# Tuning a minibinder against a molybdopterin-binding domain protein

The target is an oxidoreductase molybdopterin-binding domain-containing protein from Hyphomicrobiales, possibly a single domain of it.

Target sequence: MQPFTRQLVHVLATIIALMSQIPAASAQHDDPSTLMIEKAPGKVLMSYTVEELKRAFPIHERVTPTPWMSRDQKIEFRGPYLKDLLTKYLPYATSIEILAYNGFSSILKREEIDSYKPILAIERRCDDNDRKRGSCTADQDYRPLQLEDGGPMFLVWPLDELPPSYIPARNAIWVWFVVAVRANDE

Starting 68-residue minibinder: MSELEKKIAELKEEREEILAQMADAADIDDSMSEEEKKEKDELDKKLMKKRPFVGLEIHELKKKLRQQ

The binder starts with its second helix lying across the site. One end of this contact meets the target's Trp68 and Asn171, the middle covers its Leu147, Trp176 and Phe177, and the other end reaches its Tyr101, Asn102 and Asp30. All structures and outcomes here are computed predictions, untested by experiment.

Each variant is built on the running best, initially the starting design, and compared with it.

## P52E, L56M and K63L

These mutations lie in the binder's second helix. Pro52 touches the target's Trp176 and Phe177, and its backbone hydrogen-bonds to target Asn102. Leu56 contacts the target's Tyr101, Asn102 and Phe177, while Lys63 hydrogen-bonds to its Asp30 backbone and Tyr101.

Predicted binding by this variant trails that of the running best by a wide margin. It has no reliable docked position, and the loss cannot be assigned to any single mutation.

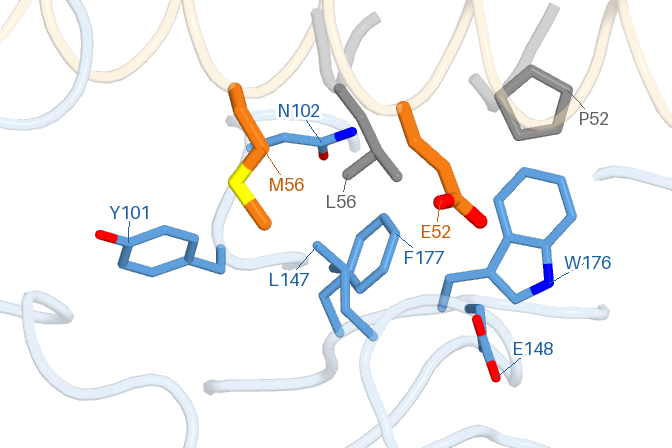
P52E and L56M near target Tyr101, Asn102, Trp176 and Phe177, with old side chains gray, new ones orange and target residues blue. Each close-up shows one of several predicted models, with close polar atoms joined by dashes; the text goes by what most predictions agree on, which may be fewer bonds.

## L56K

Here binder Leu56 alone changes, where it rests against the target's Tyr101, Asn102 and Phe177. Against the running best, L56K likely loses heavily on binding. Its placement becomes uncertain, probably because a charged amine is costly to bury between aromatic rings.

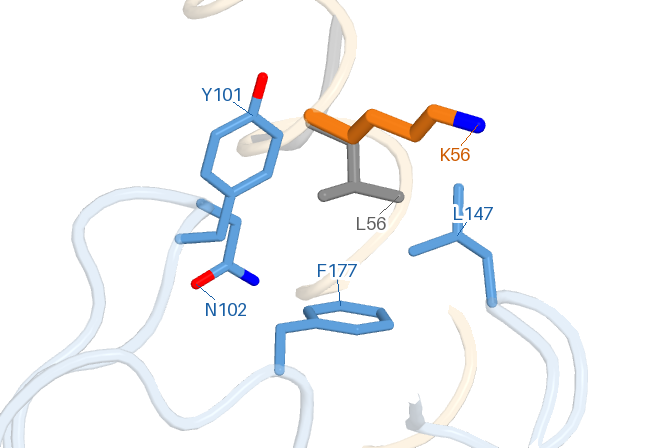
L56K laid onto the earlier pose, with target Tyr101, Asn102, Leu147 and Phe177.

## R15Q, I28L and F53R

Binder Arg15, in the first helix, has no consistent target contact, and loop residue Ile28 only grazes target Pro168. Binder Phe53 nestles among the target's Leu147, Glu148, Trp176 and Phe177.

On this prediction, the three mutations would make binding weaker. No dependable pose emerges. Putting charge on a largely nonpolar patch makes F53R the natural suspect, though it is not isolated here.

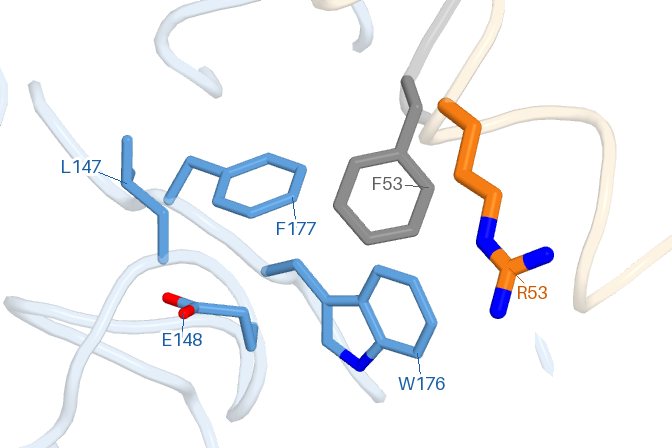
F53R with target Leu147, Glu148, Trp176 and Phe177.

## R66Y

Near the binder's C terminus, Arg66 forms a salt bridge with target Asp30. R66Y is predicted to render the binder much less potent at binding the target. The variant cannot be placed with confidence. Tyrosine lacks a positive charge, so the result suggests that the salt bridge helps secure this end of the helix.

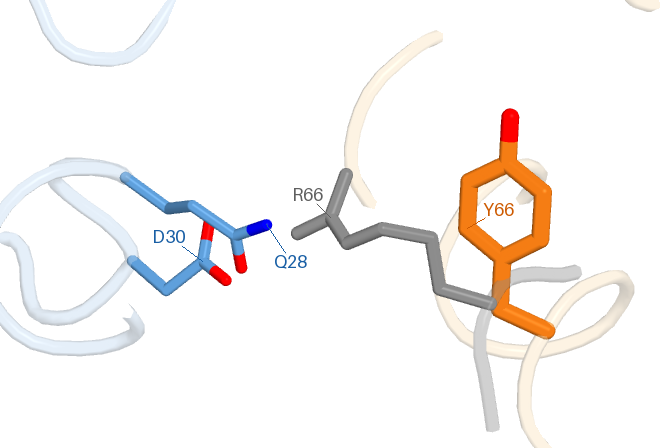
R66Y laid onto the earlier pose, with target Gln28 and Asp30.

## F53S

This mutation shrinks binder Phe53, which covers the target's Leu147, Glu148, Trp176 and Phe177. With F53S, the predicted affinity of the binder for the target falls sharply. The docking is again unreliable. Small, polar serine presumably leaves bare the surface that the phenyl ring buried.

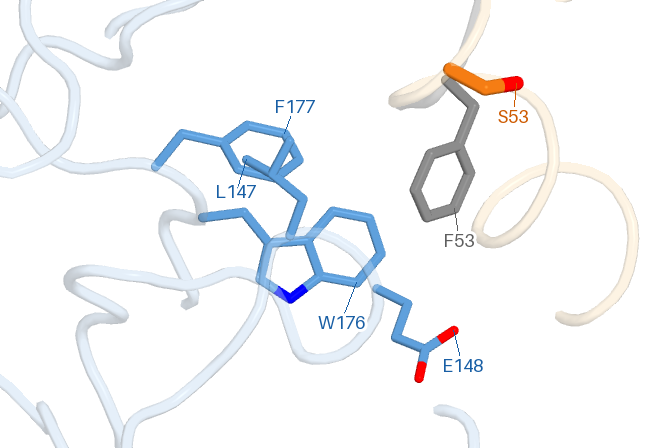
F53S with target Leu147, Glu148, Trp176 and Phe177.

## A26W

Ala26, in the binder's first helix, makes no lasting contact with the target. Predicted binding by the A26W variant surpasses that of the running best.

The new indole reaches the target's Pro168 and Ala172, although binder Phe53 loses touch with target Glu148. A broad ring probably buries nonpolar surface that alanine could not reach. A26W is carried forward.

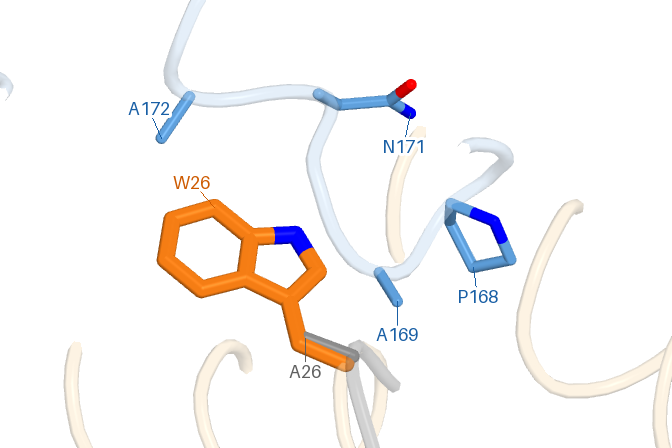
A26W with target Pro168, Ala169, Asn171 and Ala172.

## M48D

Met48, in the binder's second helix, lies against the target's Trp68 and Trp176. Against the running best, M48D likely loses on binding.

Asp48 touches and hydrogen-bonds to target Trp68 but leaves Trp176. The binder shifts, bringing its Lys49 onto both tryptophans and moving its Trp26 from the target's Pro168 and Ala172 to Arg6. In this setting, the new hydrogen bond apparently does not repay the lost nonpolar contact.

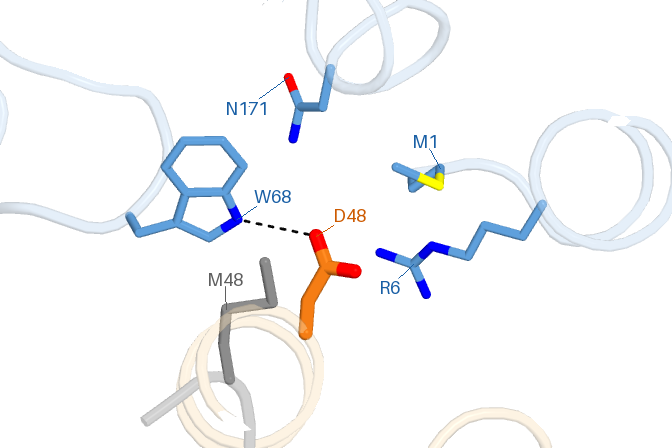
M48D with target Arg6, Trp68 and Asn171, the old binder laid onto the new pose.

## K49H

The neighboring binder residue, Lys49, has no stable target contact in the running best. On this prediction, K49H would make binding weaker.

His49 meets target Trp176, and binder Phe53 gains contacts as the pose moves. However, the binder's Trp26 and Ile28 both leave target Pro168, and Trp26 also leaves Ala172, which may outweigh the gains.

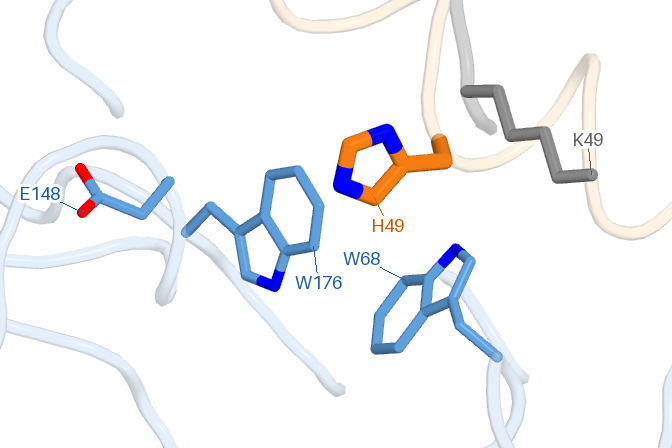
K49H with target Trp68, Glu148 and Trp176.

## D44Y, M48D and K49H

This variant combines the previous two mutations with D44Y, also in the second helix. Binder Asp44 hydrogen-bonds to the target's Trp68 and Asn171 and touches its Pro168. Binder Met48 covers target Trp68 and Trp176, while Lys49 has no steady partner.

Together, the mutations are predicted to render the binder more potent at binding the target. In a shifted pose, binder Tyr44 rests on target Pro168, Asp48 takes over the hydrogen bonds to Trp68 and Asn171, and His49 contacts both target tryptophans.

The roles seem to be redistributed: the carboxylate moves one helical turn along, while histidine assumes methionine's packing. Removing Asp44 may also spare Asp48 a nearby like charge. All three are carried forward, although two scored as setbacks alone, a reminder that mutations need not add independently.

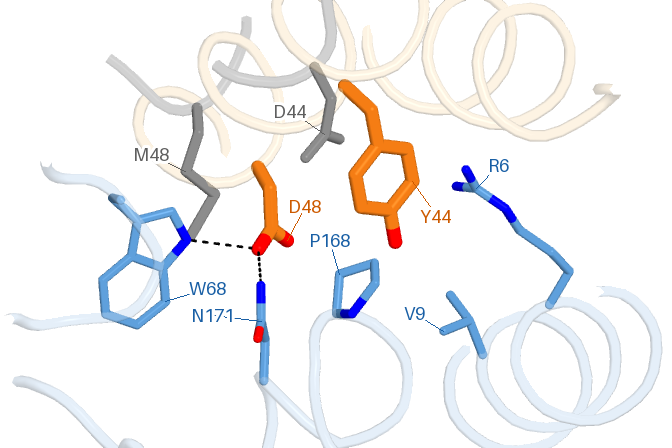
D44Y and M48D with target Trp68, Pro168 and Asn171, the old binder laid onto the new pose.

## H59L

Binder His59 hydrogen-bonds to the target's Asp30 and Tyr101 backbone, and touches its Tyr101 and Asn102. With H59L, the predicted affinity falls steeply.

The pose moves, and Leu59 retains only the contact with target Tyr101. Leucine's side chain cannot hydrogen-bond, so this position probably needs polar groups as well as bulk.

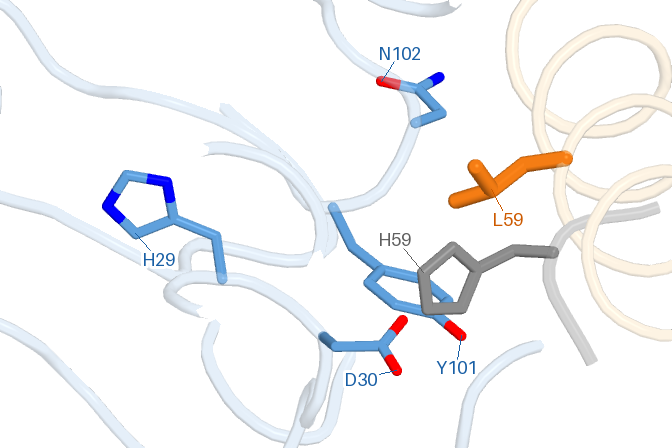
H59L with target His29, Asp30, Tyr101 and Asn102.

## W26F

Binder Trp26 now touches the target's Pro168 and Ala169, along with its N-terminal Thr5, Arg6 and Val9, and hydrogen-bonds to the Arg6 backbone. Predicted binding by the W26F variant resembles that of the running best.

Phe26 keeps only the contacts with target Pro168 and Ala169, suggesting that these matter more than the N-terminal ones. Trp26 stays in the design.

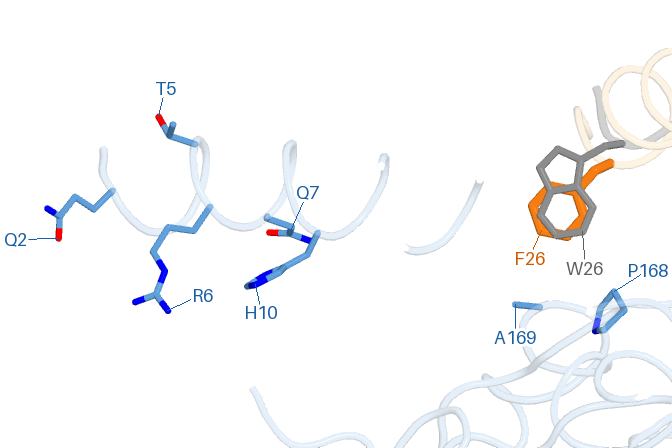
W26F with target Thr5, Arg6, Pro168 and Ala169.

## L56G, H59Y and E60Y

All three binder positions touch target Tyr101. Leu56 also meets the target's Leu147 and Phe177, His59 hydrogen-bonds to its Asp30 and Tyr101 backbone, and Glu60 hydrogen-bonds to its Tyr101.

Against the running best, this trio likely loses badly on binding. No trustworthy pose remains. Glycine removes a nonpolar side chain and tends to destabilize helices, while the tyrosines may crowd the site, but these effects cannot be separated.

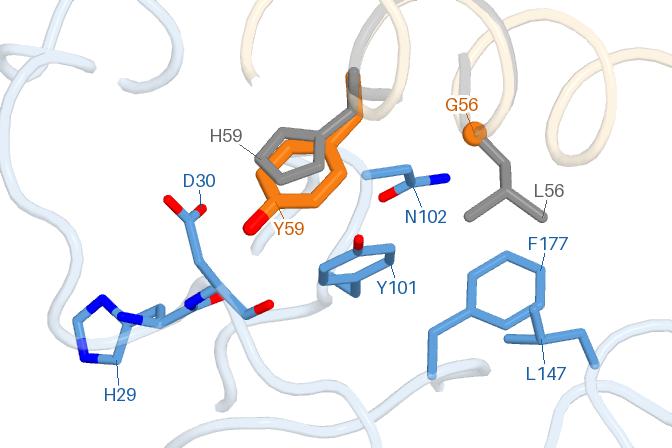
H59Y and L56G laid onto the earlier pose, with target Asp30, Tyr101, Leu147 and Phe177.

## K45E

Lys45, in the binder's second helix, leans on target Trp68. On this prediction, K45E would make binding weaker.

Glu45 merely brushes the target's Pro67 and Trp68. Lysine's longer chain and positive charge plausibly suit an indole ring better, and glutamate may also repel binder Asp48.

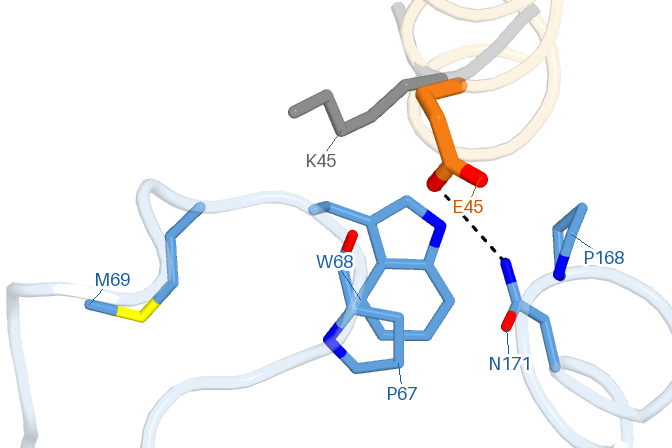
K45E with target Pro67, Trp68 and Met69.

## E60W

Binder Glu60 lies against target Tyr101 and hydrogen-bonds to it. E60W is expected to render the binder less potent at binding the target.

Trp60 touches the target's Tyr101 and Leu147 but makes no hydrogen bond. The bonds from binder His59 to target Asp30 and from binder Lys63 to target Tyr101 also disappear. The added bulk seems to disrupt a polar network worth more than the extra packing.

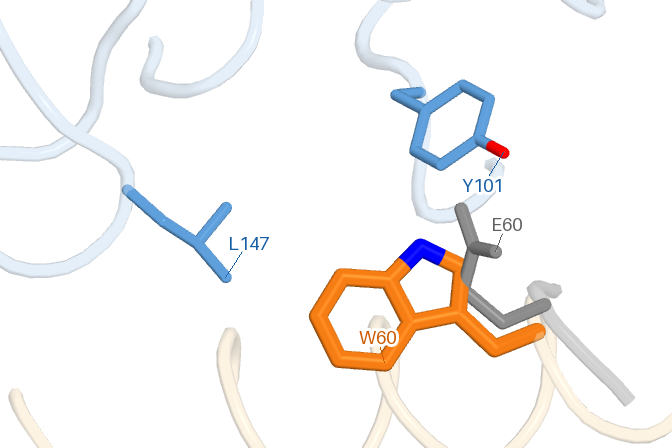
E60W with target Tyr101 and Leu147.

## P52L

Binder Pro52 sits against target Trp176, with its backbone hydrogen-bonded to target Asn102. With P52L, the predicted affinity drops greatly.

The variant has no well-defined position on the target. Leucine is also nonpolar, so the likelier issue is losing proline's compact shape or its effect on the helix backbone.

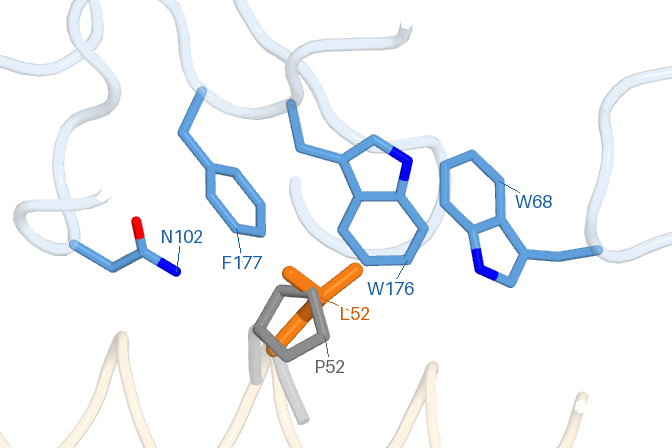
P52L with target Trp68, Asn102, Trp176 and Phe177.

## G55S

Gly55, in the binder's second helix, makes only glancing contact with target Asn102. Predicted binding by the G55S variant surpasses that of the running best.

Ser55 fits against target Asn102, with no new hydrogen bond evident. Its small side chain probably fills a gap, and replacing flexible glycine may steady the helix. G55S is carried forward.

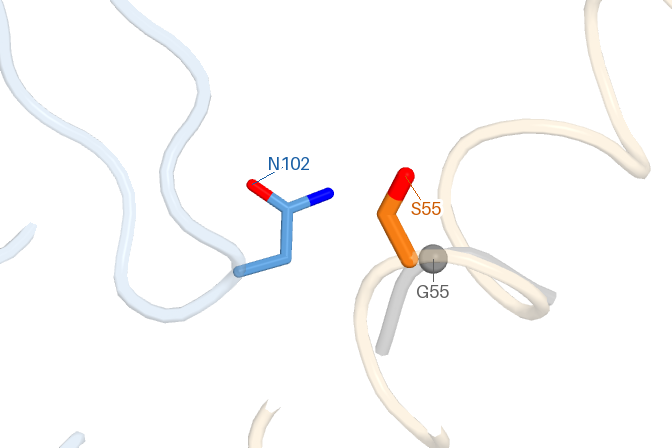
G55S with target Asn102.

## D48M

This mutation restores the original methionine in place of binder Asp48, which touches target Trp68 and hydrogen-bonds to Trp68 and Asn171. Against the running best, D48M likely loses by a large margin on binding.

Met48 contacts the target's Pro67, Trp68 and Asn171 without either hydrogen bond. Methionine was preferred while binder Asp44 supplied those bonds. With Tyr44 in place, the interface appears to depend on Asp48 for them.

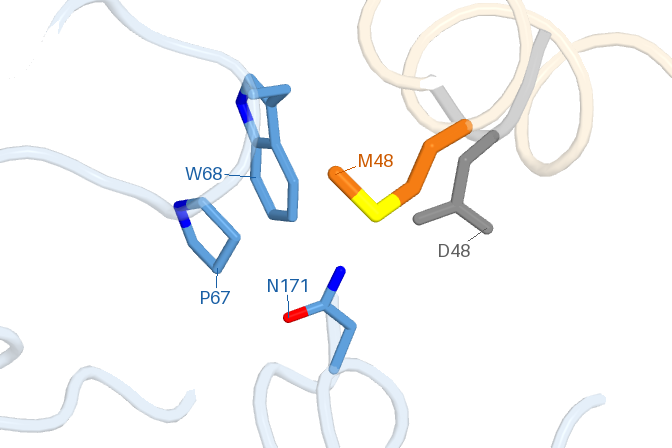
D48M with target Pro67, Trp68 and Asn171.

## P52V

Valine here replaces binder Pro52, which contacts target Trp176 and bonds through its backbone to target Asn102. On this prediction, P52V would make binding far weaker.

Val52 keeps both interactions and adds target Phe177, so its own contacts do not explain the loss. The pose shifts, however, separating binder Asp48 from target Asn171 and binder His49 from target Trp68. As with leucine, the inference is that proline's geometry helps position the helix.

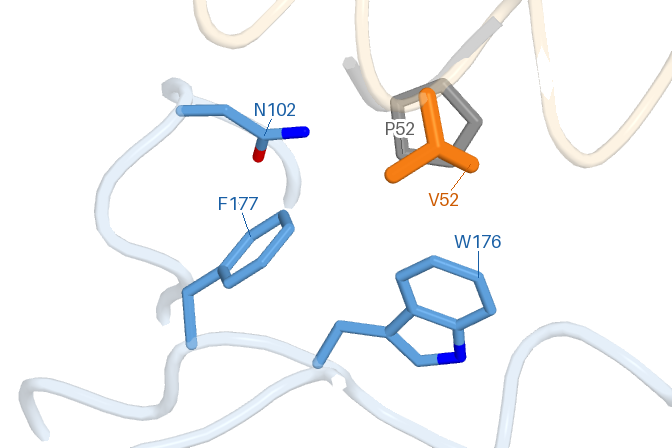
P52V with target Asn102, Trp176 and Phe177.

## The resulting design

The overall best carries A26W, D44Y, M48D, K49H and G55S. It is predicted to bind far better than the starting design, with a confidently modelled interface.

Final sequence: MSELEKKIAELKEEREEILAQMADAWDIDDSMSEEEKKEKDELYKKLDHKRPFVSLEIHELKKKLRQQ

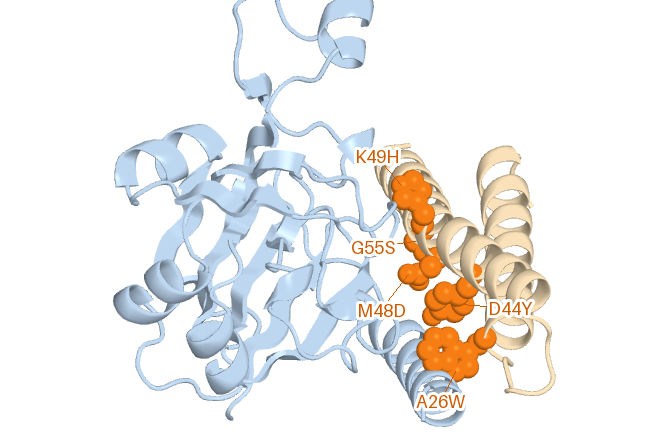
The final complex, with the target pale blue, the binder pale orange and side chains that differ from the start as orange spheres.

## What this target wants from a binder

At the center, the predictions favor nonpolar binder side chains: Pro52, Phe53 and Leu56 over the target's Trp176, Phe177 and Leu147. Proline resists even nonpolar replacement, and small Ser55 suits the space beside target Asn102.

Around the target's Tyr101 and Asp30, they favor polar partners: binder His59, Glu60 and Lys63 for hydrogen bonds, and Arg66 for a salt bridge.

Around target Trp68, they favor binder Lys45, a carboxylate that also reaches target Asn171, and His49 against the target's tryptophans. Asp48 and His49 are favored as a set with Tyr44, although Tyr44 has no steady contact in the final model. On the first helix, either tryptophan or phenylalanine at position 26 covers the target's Pro168 and Ala169.

The predictions argue against adding charge or removing bulk in the nonpolar center, reversing the charge at binder position 45, or trading the flanking hydrogen bonds and salt bridge for extra packing.